Student: The target is citrate lyase holo-[acyl-carrier protein] synthase from Eubacteriales, with this sequence: MLLGQEVSLEQMLDCREQRAAIQARYQSKHHLPVLSFCLNIPGPIKTSPEIQRLFFDGQKEIAAVLQSTDCIILEETEIHKPTGDEWILCIRQDAELLKEQTSAIEERHPLGRLFDIDIIGTDGQKLSRGSARKCLICGADVWECARARKHTVEKMQQKIGQMLTQYFAR

The starting design is a 68-residue minibinder: FRIIPIRTLYILLKKLGEKDPIIQEALEAFEYFMDIGLSEEEVEEAIYKFFKDNGEMHKLEAIYEAAQ

Backbone model:
């Protein structure tokens, strides 16, 4: 069911630029790492009540990691727009530790493949995952599957809908 | 390998794709990558691999130079 607002490619590019501007501002102001969290959702609808529920669950996972490692949050922004849900934090903590801990969230969470948790180091560069994530449908590296255009957006949306239904039934 | 803003990559793929069939294919791939929800890192990697697999890395390098 298409209950959310459709967004254009231009709107998505604008939101990514707004995100980058906030990240740069935090780094210029505090000179500390930045954590950016959003969801990678196929298709033109990037948020809905169900998707936003998953986003909040992802925030809980991130908050638990930050609390367990005694992180201090200097500044934060939440964005909730048709282009999706975002959480951007400036954190006093080692960037490599943040990347290790947040990558572990993406690996262990049942829907972690939808999580996009970026760490931008104090030099302004994103820390790399080191390896590609796997395709939700076939298990191949996501860029390889995408480059070959193996799956339609509709098939990916159907798979994600099934995963969300299973996740929330638990 | 250089990192450029994703919008700049899109604009250059559109502009140069008007005159180059390989770059036009890259633009179509880019639009698909964005549509299926790849992260910025994943889009950049997929575009890199596209040009590498086609043996056309010099075109991607030219795009990055143009973005300077």

How does it sit on the target?

Tutor: The structures and binding effects we discuss are all computed, not measured. The binder's helix 2 is central: M34 rests on target L9 and R16, while Y32, F33 and I36 gather around target A146. From helix 1, R7 forms salt bridges with target E10, D14 and E17. Helix 3 runs past target W143 and R147. This design is our first template, meaning the best design so far, on which each variant is built.

Student: What happens with Y to S at position 32 and L to D at position 38 of the binder?

Tutor: The variant scores below the template. Y32 lies against target A146 and R149 and hydrogen-bonds to the backbone of target H151, while L38's backbone bonds to target R16. The variant cannot be placed reliably, so its contacts are unknown.

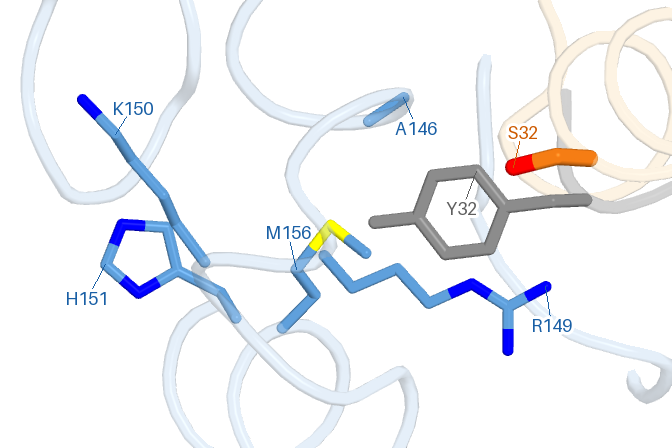
Y to S at position 32, with the old side chain gray, the new one orange, and target residues including A146, R149 and H151 blue. In every panel, a dashed line is a polar contact in that particular model; the text goes by what most predictions agree on, which may be fewer bonds.

Student: And E to D at position 28 with E to L at position 40?

Tutor: That pair is predicted to diminish binding. D28 gains a backbone hydrogen bond to target R149. L40 still leans on target R16 but cannot keep glutamate's salt bridge to target K126, which may be the cost.

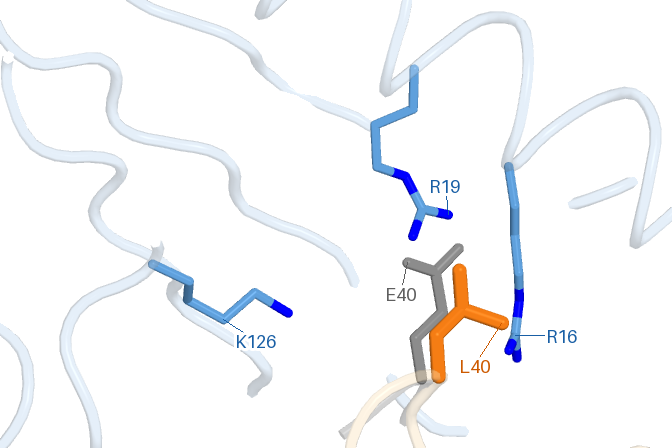
E to L at position 40, near target R16, R19 and K126.

Student: What about D to S at position 35?

Tutor: Predicted binding hardly changes. Serine loses contact with target V153 but keeps the hydrogen bond to target G43, which joins two backbones and needs no particular side chain.

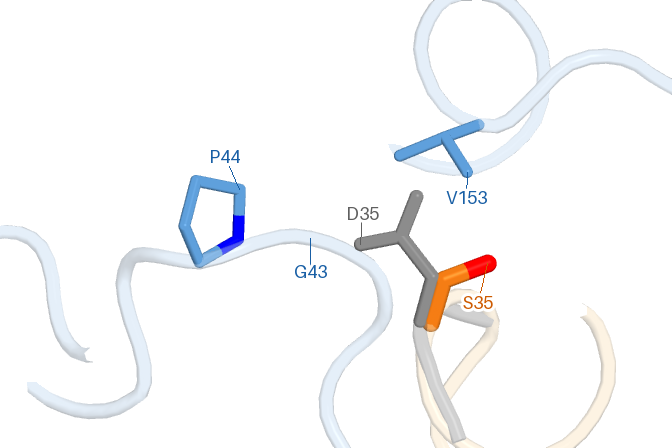
D to S at position 35, beside target G43, P44 and V153.

Student: How about E to A at position 28 and F to H at position 50?

Tutor: The variant scores level with the template. A28 gains a backbone hydrogen bond to target R149, and either ring at position 50 only grazes target R147. Neither side chain seems important, and the template stays.

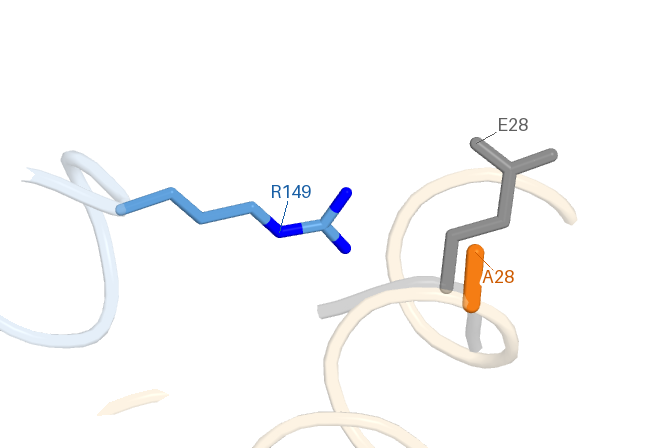
E to A at position 28, with target R149.

Student: Take L to H at position 38 with E to K at position 41.

Tutor: The modelled interaction gets weaker. H38, in the loop after helix 2, keeps the backbone bond to target R16 and adds a hydrogen bond to target R133, while K41 finds no lasting partner. Extra positive charge may be unwelcome near this basic surface, but the contacts don't settle it.

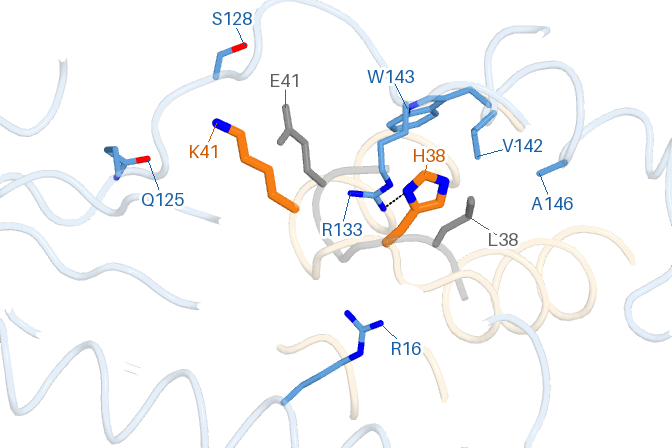
L to H at position 38 and E to K at position 41, with target R16, S128, R133 and A146.

Student: What do G to T at position 37 and E to W at position 40 do?

Tutor: This variant is predicted to bind worse. T37 reaches target P42 and R113, but binder L38 loses its bond to target R16, and W40 gives up the salt bridge to target K126. The loop may need glycine's flexibility, or the lost charge may matter.

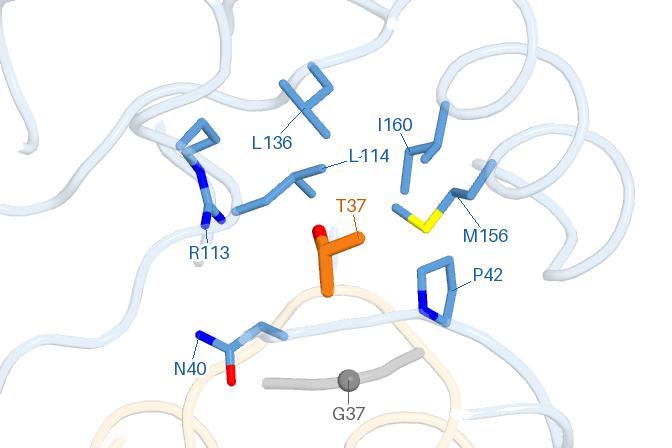
G to T at position 37, among target N40, P42 and R113.

Student: And E to D at position 25 with E to R at position 31?

Tutor: It scores below the template. D25 stays at the fringe of target R149, and R31 settles against target L9. However, binder R7 loses its salt bridges to target E10 and E17, which could outweigh that gain.

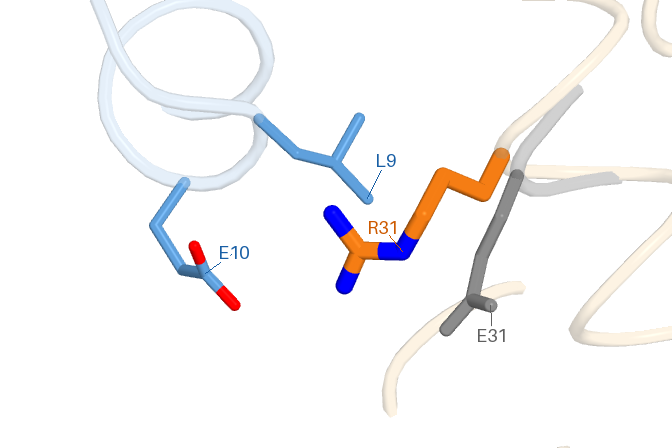
E to R at position 31, near target L9 and E10.

Student: What about S to V at position 39 and E to D at position 42?

Tutor: The modelled interaction is much the same. Position 39 remains peripheral. The shorter D42 loses the salt bridge to target R133, while binder E41 gains one to target K126, perhaps in compensation.

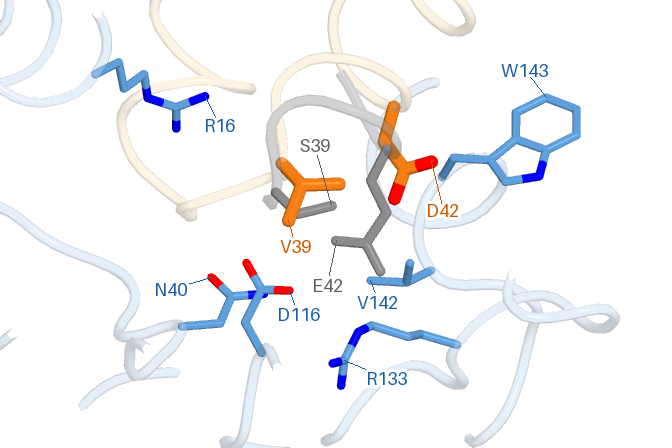
S to V at position 39 and E to D at position 42, with target R16, D116, R133 and V142.

Student: And E to R at position 41, alone?

Tutor: Predicted binding holds steady. R41 hydrogen-bonds to target S128, which glutamate only brushes, but binder E45 leaves target W143. The starting design remains the template.

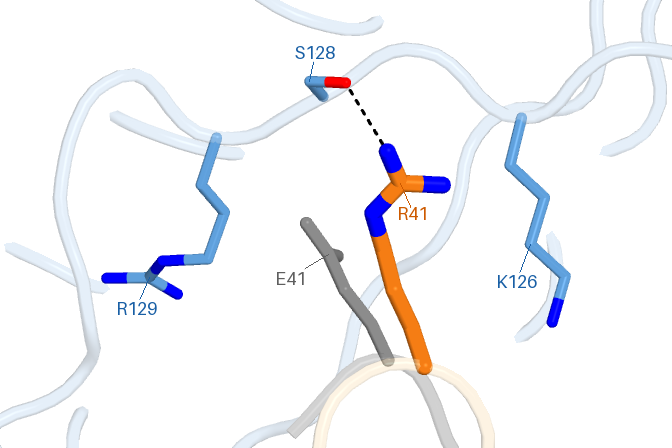
E to R at position 41, beside target K126, S128 and R129.

Student: What does K to V at position 49 do?

Tutor: It is predicted to boost binding greatly, and V49 joins the template. This helix 3 position moves from target W143 to target R147, and binder I6, A29 and F30 gain contacts with target L13, R149 and L9, respectively. Removing a long, positive side chain near an arginine plausibly lets the whole binder seat more closely.

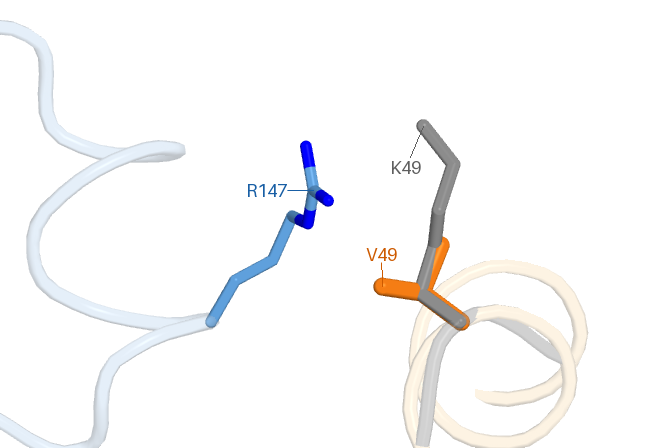
K to V at position 49, beside target R147, with the old binder laid onto the new pose.

Student: From there, what about M to V at position 34 and D to A at position 35?

Tutor: The variant scores above the template, so both replacements carry forward. V34 keeps target L9 but gives up methionine's contacts with target L13 and R16. A35 preserves the backbone bonds to target G43 and K46, and binder I36 gains target P42. The contacts don't show which replacement helps.

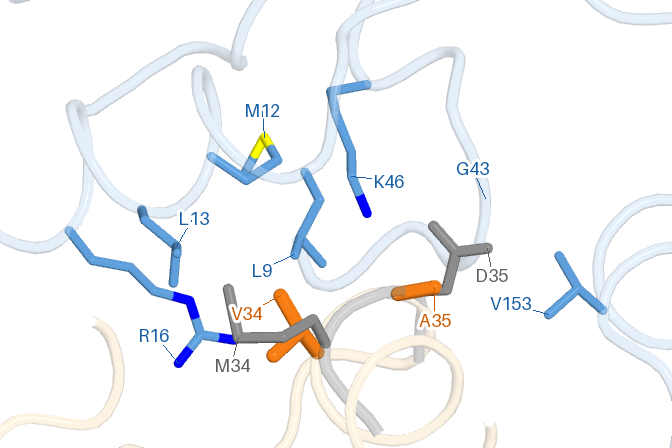
M to V at position 34 and D to A at position 35, with target L9, L13, R16, G43 and K46.

Student: How do F to L at position 33 and V to A at position 49 fare?

Tutor: The modelled interaction gets much weaker. F33 lies against target R147 and R149, whereas L33 meets target A146 instead, and binder E25 and A29 both lose target R149. A49 still touches target R147 and adds target W143. An aromatic face suits flat arginine groups, so losing it may explain part of the drop.

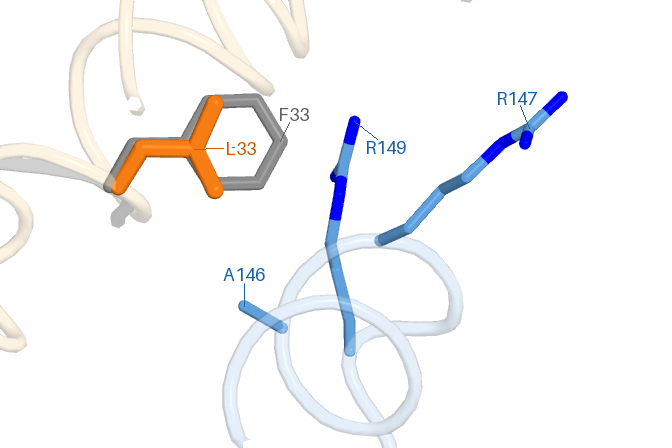
F to L at position 33, near target A146, R147 and R149.

Student: And A to L at position 46?

Tutor: It scores about even and isn't kept. Leucine adds target R147 to alanine's contact with target W143, but binder F33 loses that arginine and binder L38 loses target A146. The extra bulk seems only to trade contacts.

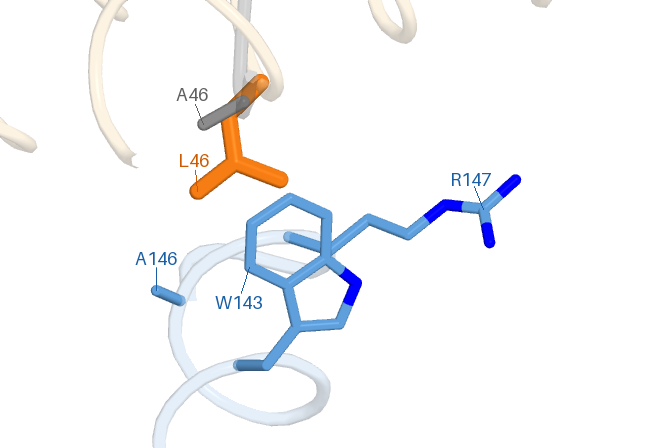
A to L at position 46, with target W143, A146 and R147.

Student: What about A to V at position 29 with F to A at position 33?

Tutor: That variant is predicted to bind worse. V29 reaches target R147 as well as R149, but A33 touches neither, and binder I36 and L38 come away from target A146. A larger neighbour apparently cannot stand in for the ring.

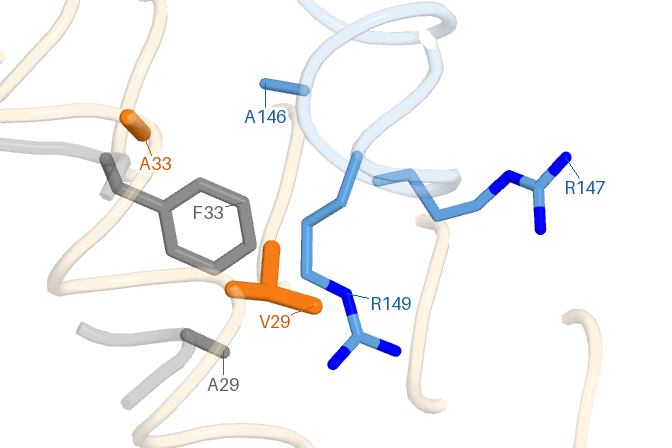
A to V at position 29 and F to A at position 33, beside target A146, R147 and R149.

Student: And V to W at position 34?

Tutor: It scores far below the template. Tryptophan spreads from target L9 onto M12 and L13, but binder A35 loses its bond to target K46, and binder E25 and A29 lose target R149. The large ring probably pushes helix 2 out of place, so more local contact can be a poor bargain.

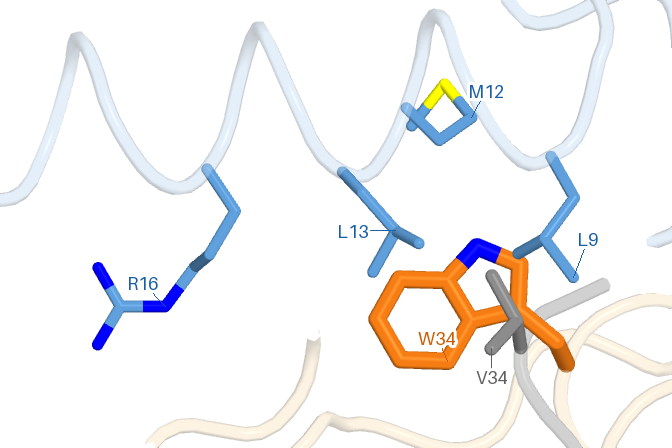
V to W at position 34, among target L9, M12, L13 and R16.

Student: What follows from I to V at position 6 with F to L at position 33?

Tutor: Together they are predicted to diminish binding. The shorter V6 scarcely reaches target L13, and L33 again exchanges target R147 and R149 for A146. The drop is smaller than when L33 comes with A49, hinting that alanine there carries its own cost.

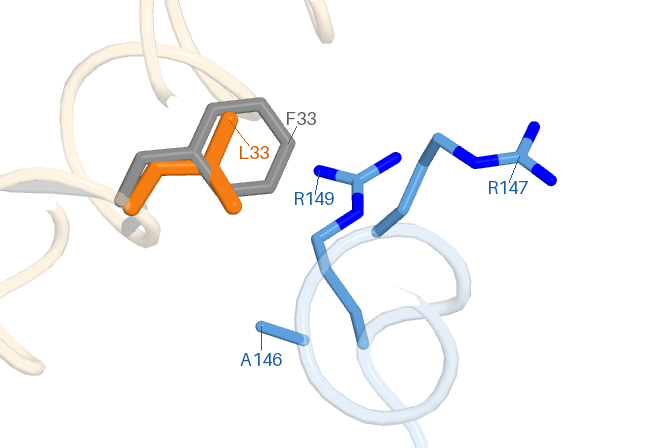
F to L at position 33, with target A146, R147 and R149.

Student: How about L to K at position 38 and H to E at position 58?

Tutor: The variant is predicted to bind far worse. K38 keeps the backbone bond to target R16 but loses leucine's contact with target A146, and binder E25 and A29 part from target R149. Position 58, in helix 4, makes no stable target contact either way. A charge in leucine's nonpolar spot is therefore the likelier cause, though unproven.

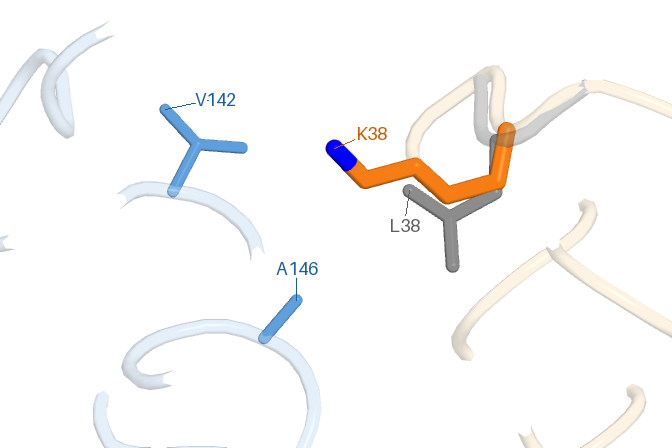
L to K at position 38, near target V142 and A146.

Student: And A to W at position 35 with D to E at position 53?

Tutor: The modelled interaction gets stronger, and both are kept. W35 retains the backbone bonds while its ring lies against target V7, S8, L9, M12, G43, P44 and K46, apparently filling space that alanine leaves open. The longer E53 forms a salt bridge with target R147, which the template's D53 lacks. Either or both could be responsible.

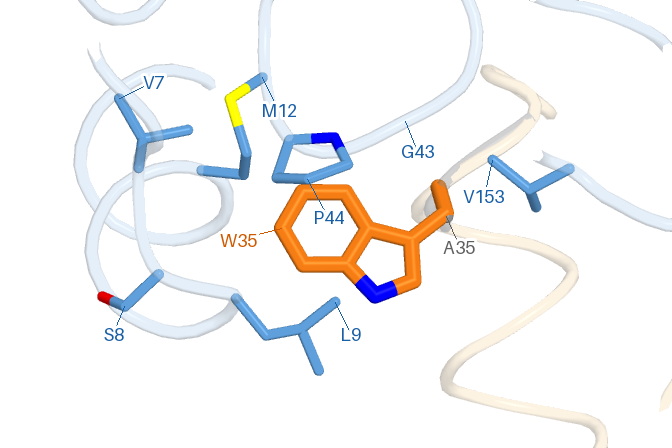
A to W at position 35, among target V7, S8, L9, M12, G43 and P44.

Student: Which design is best overall?

Tutor: That one, which scores far above the start and carries V34, W35, V49 and E53: FRIIPIRTLYILLKKLGEKDPIIQEALEAFEYFVWIGLSEEEVEEAIYVFFKENGEMHKLEAIYEAAQ

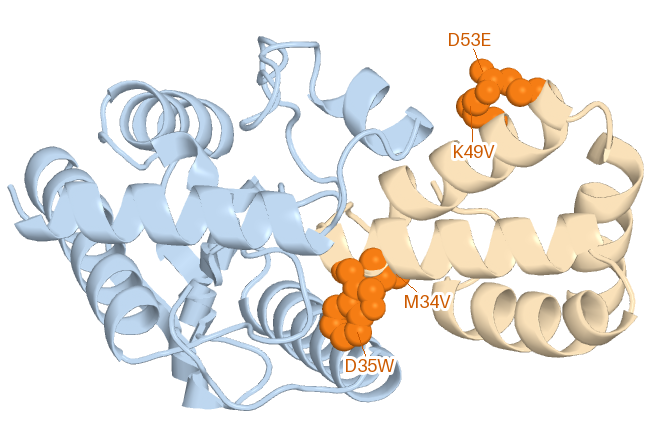
The whole final complex, with the target pale blue, the binder pale orange, and side chains that differ from the start as orange spheres.

Student: So what does this target want from a binder?

Tutor: The predictions favor nonpolar cover for target L9 and L13, supplied by binder I6, Y10, F30 and V34. Size depends on location: tryptophan fits at position 35, where the backbone bonds to target G43 and K46, but is costly next door at 34. Around target A146, R147 and R149, the best design places aromatic Y32 and F33, aliphatic I36 and L38, and a compact, uncharged V49, the clearest single gain. Complementary charges complete the interface, with binder R7 facing target D14 and E17, and binder E25, E40 and E53 facing target arginines.

The predictions disfavor lysine at binder position 49. More tentatively, since these replacements come in pairs, they also argue against losing the ring at 33, putting polar or charged residues at 38, or removing the acid at 40.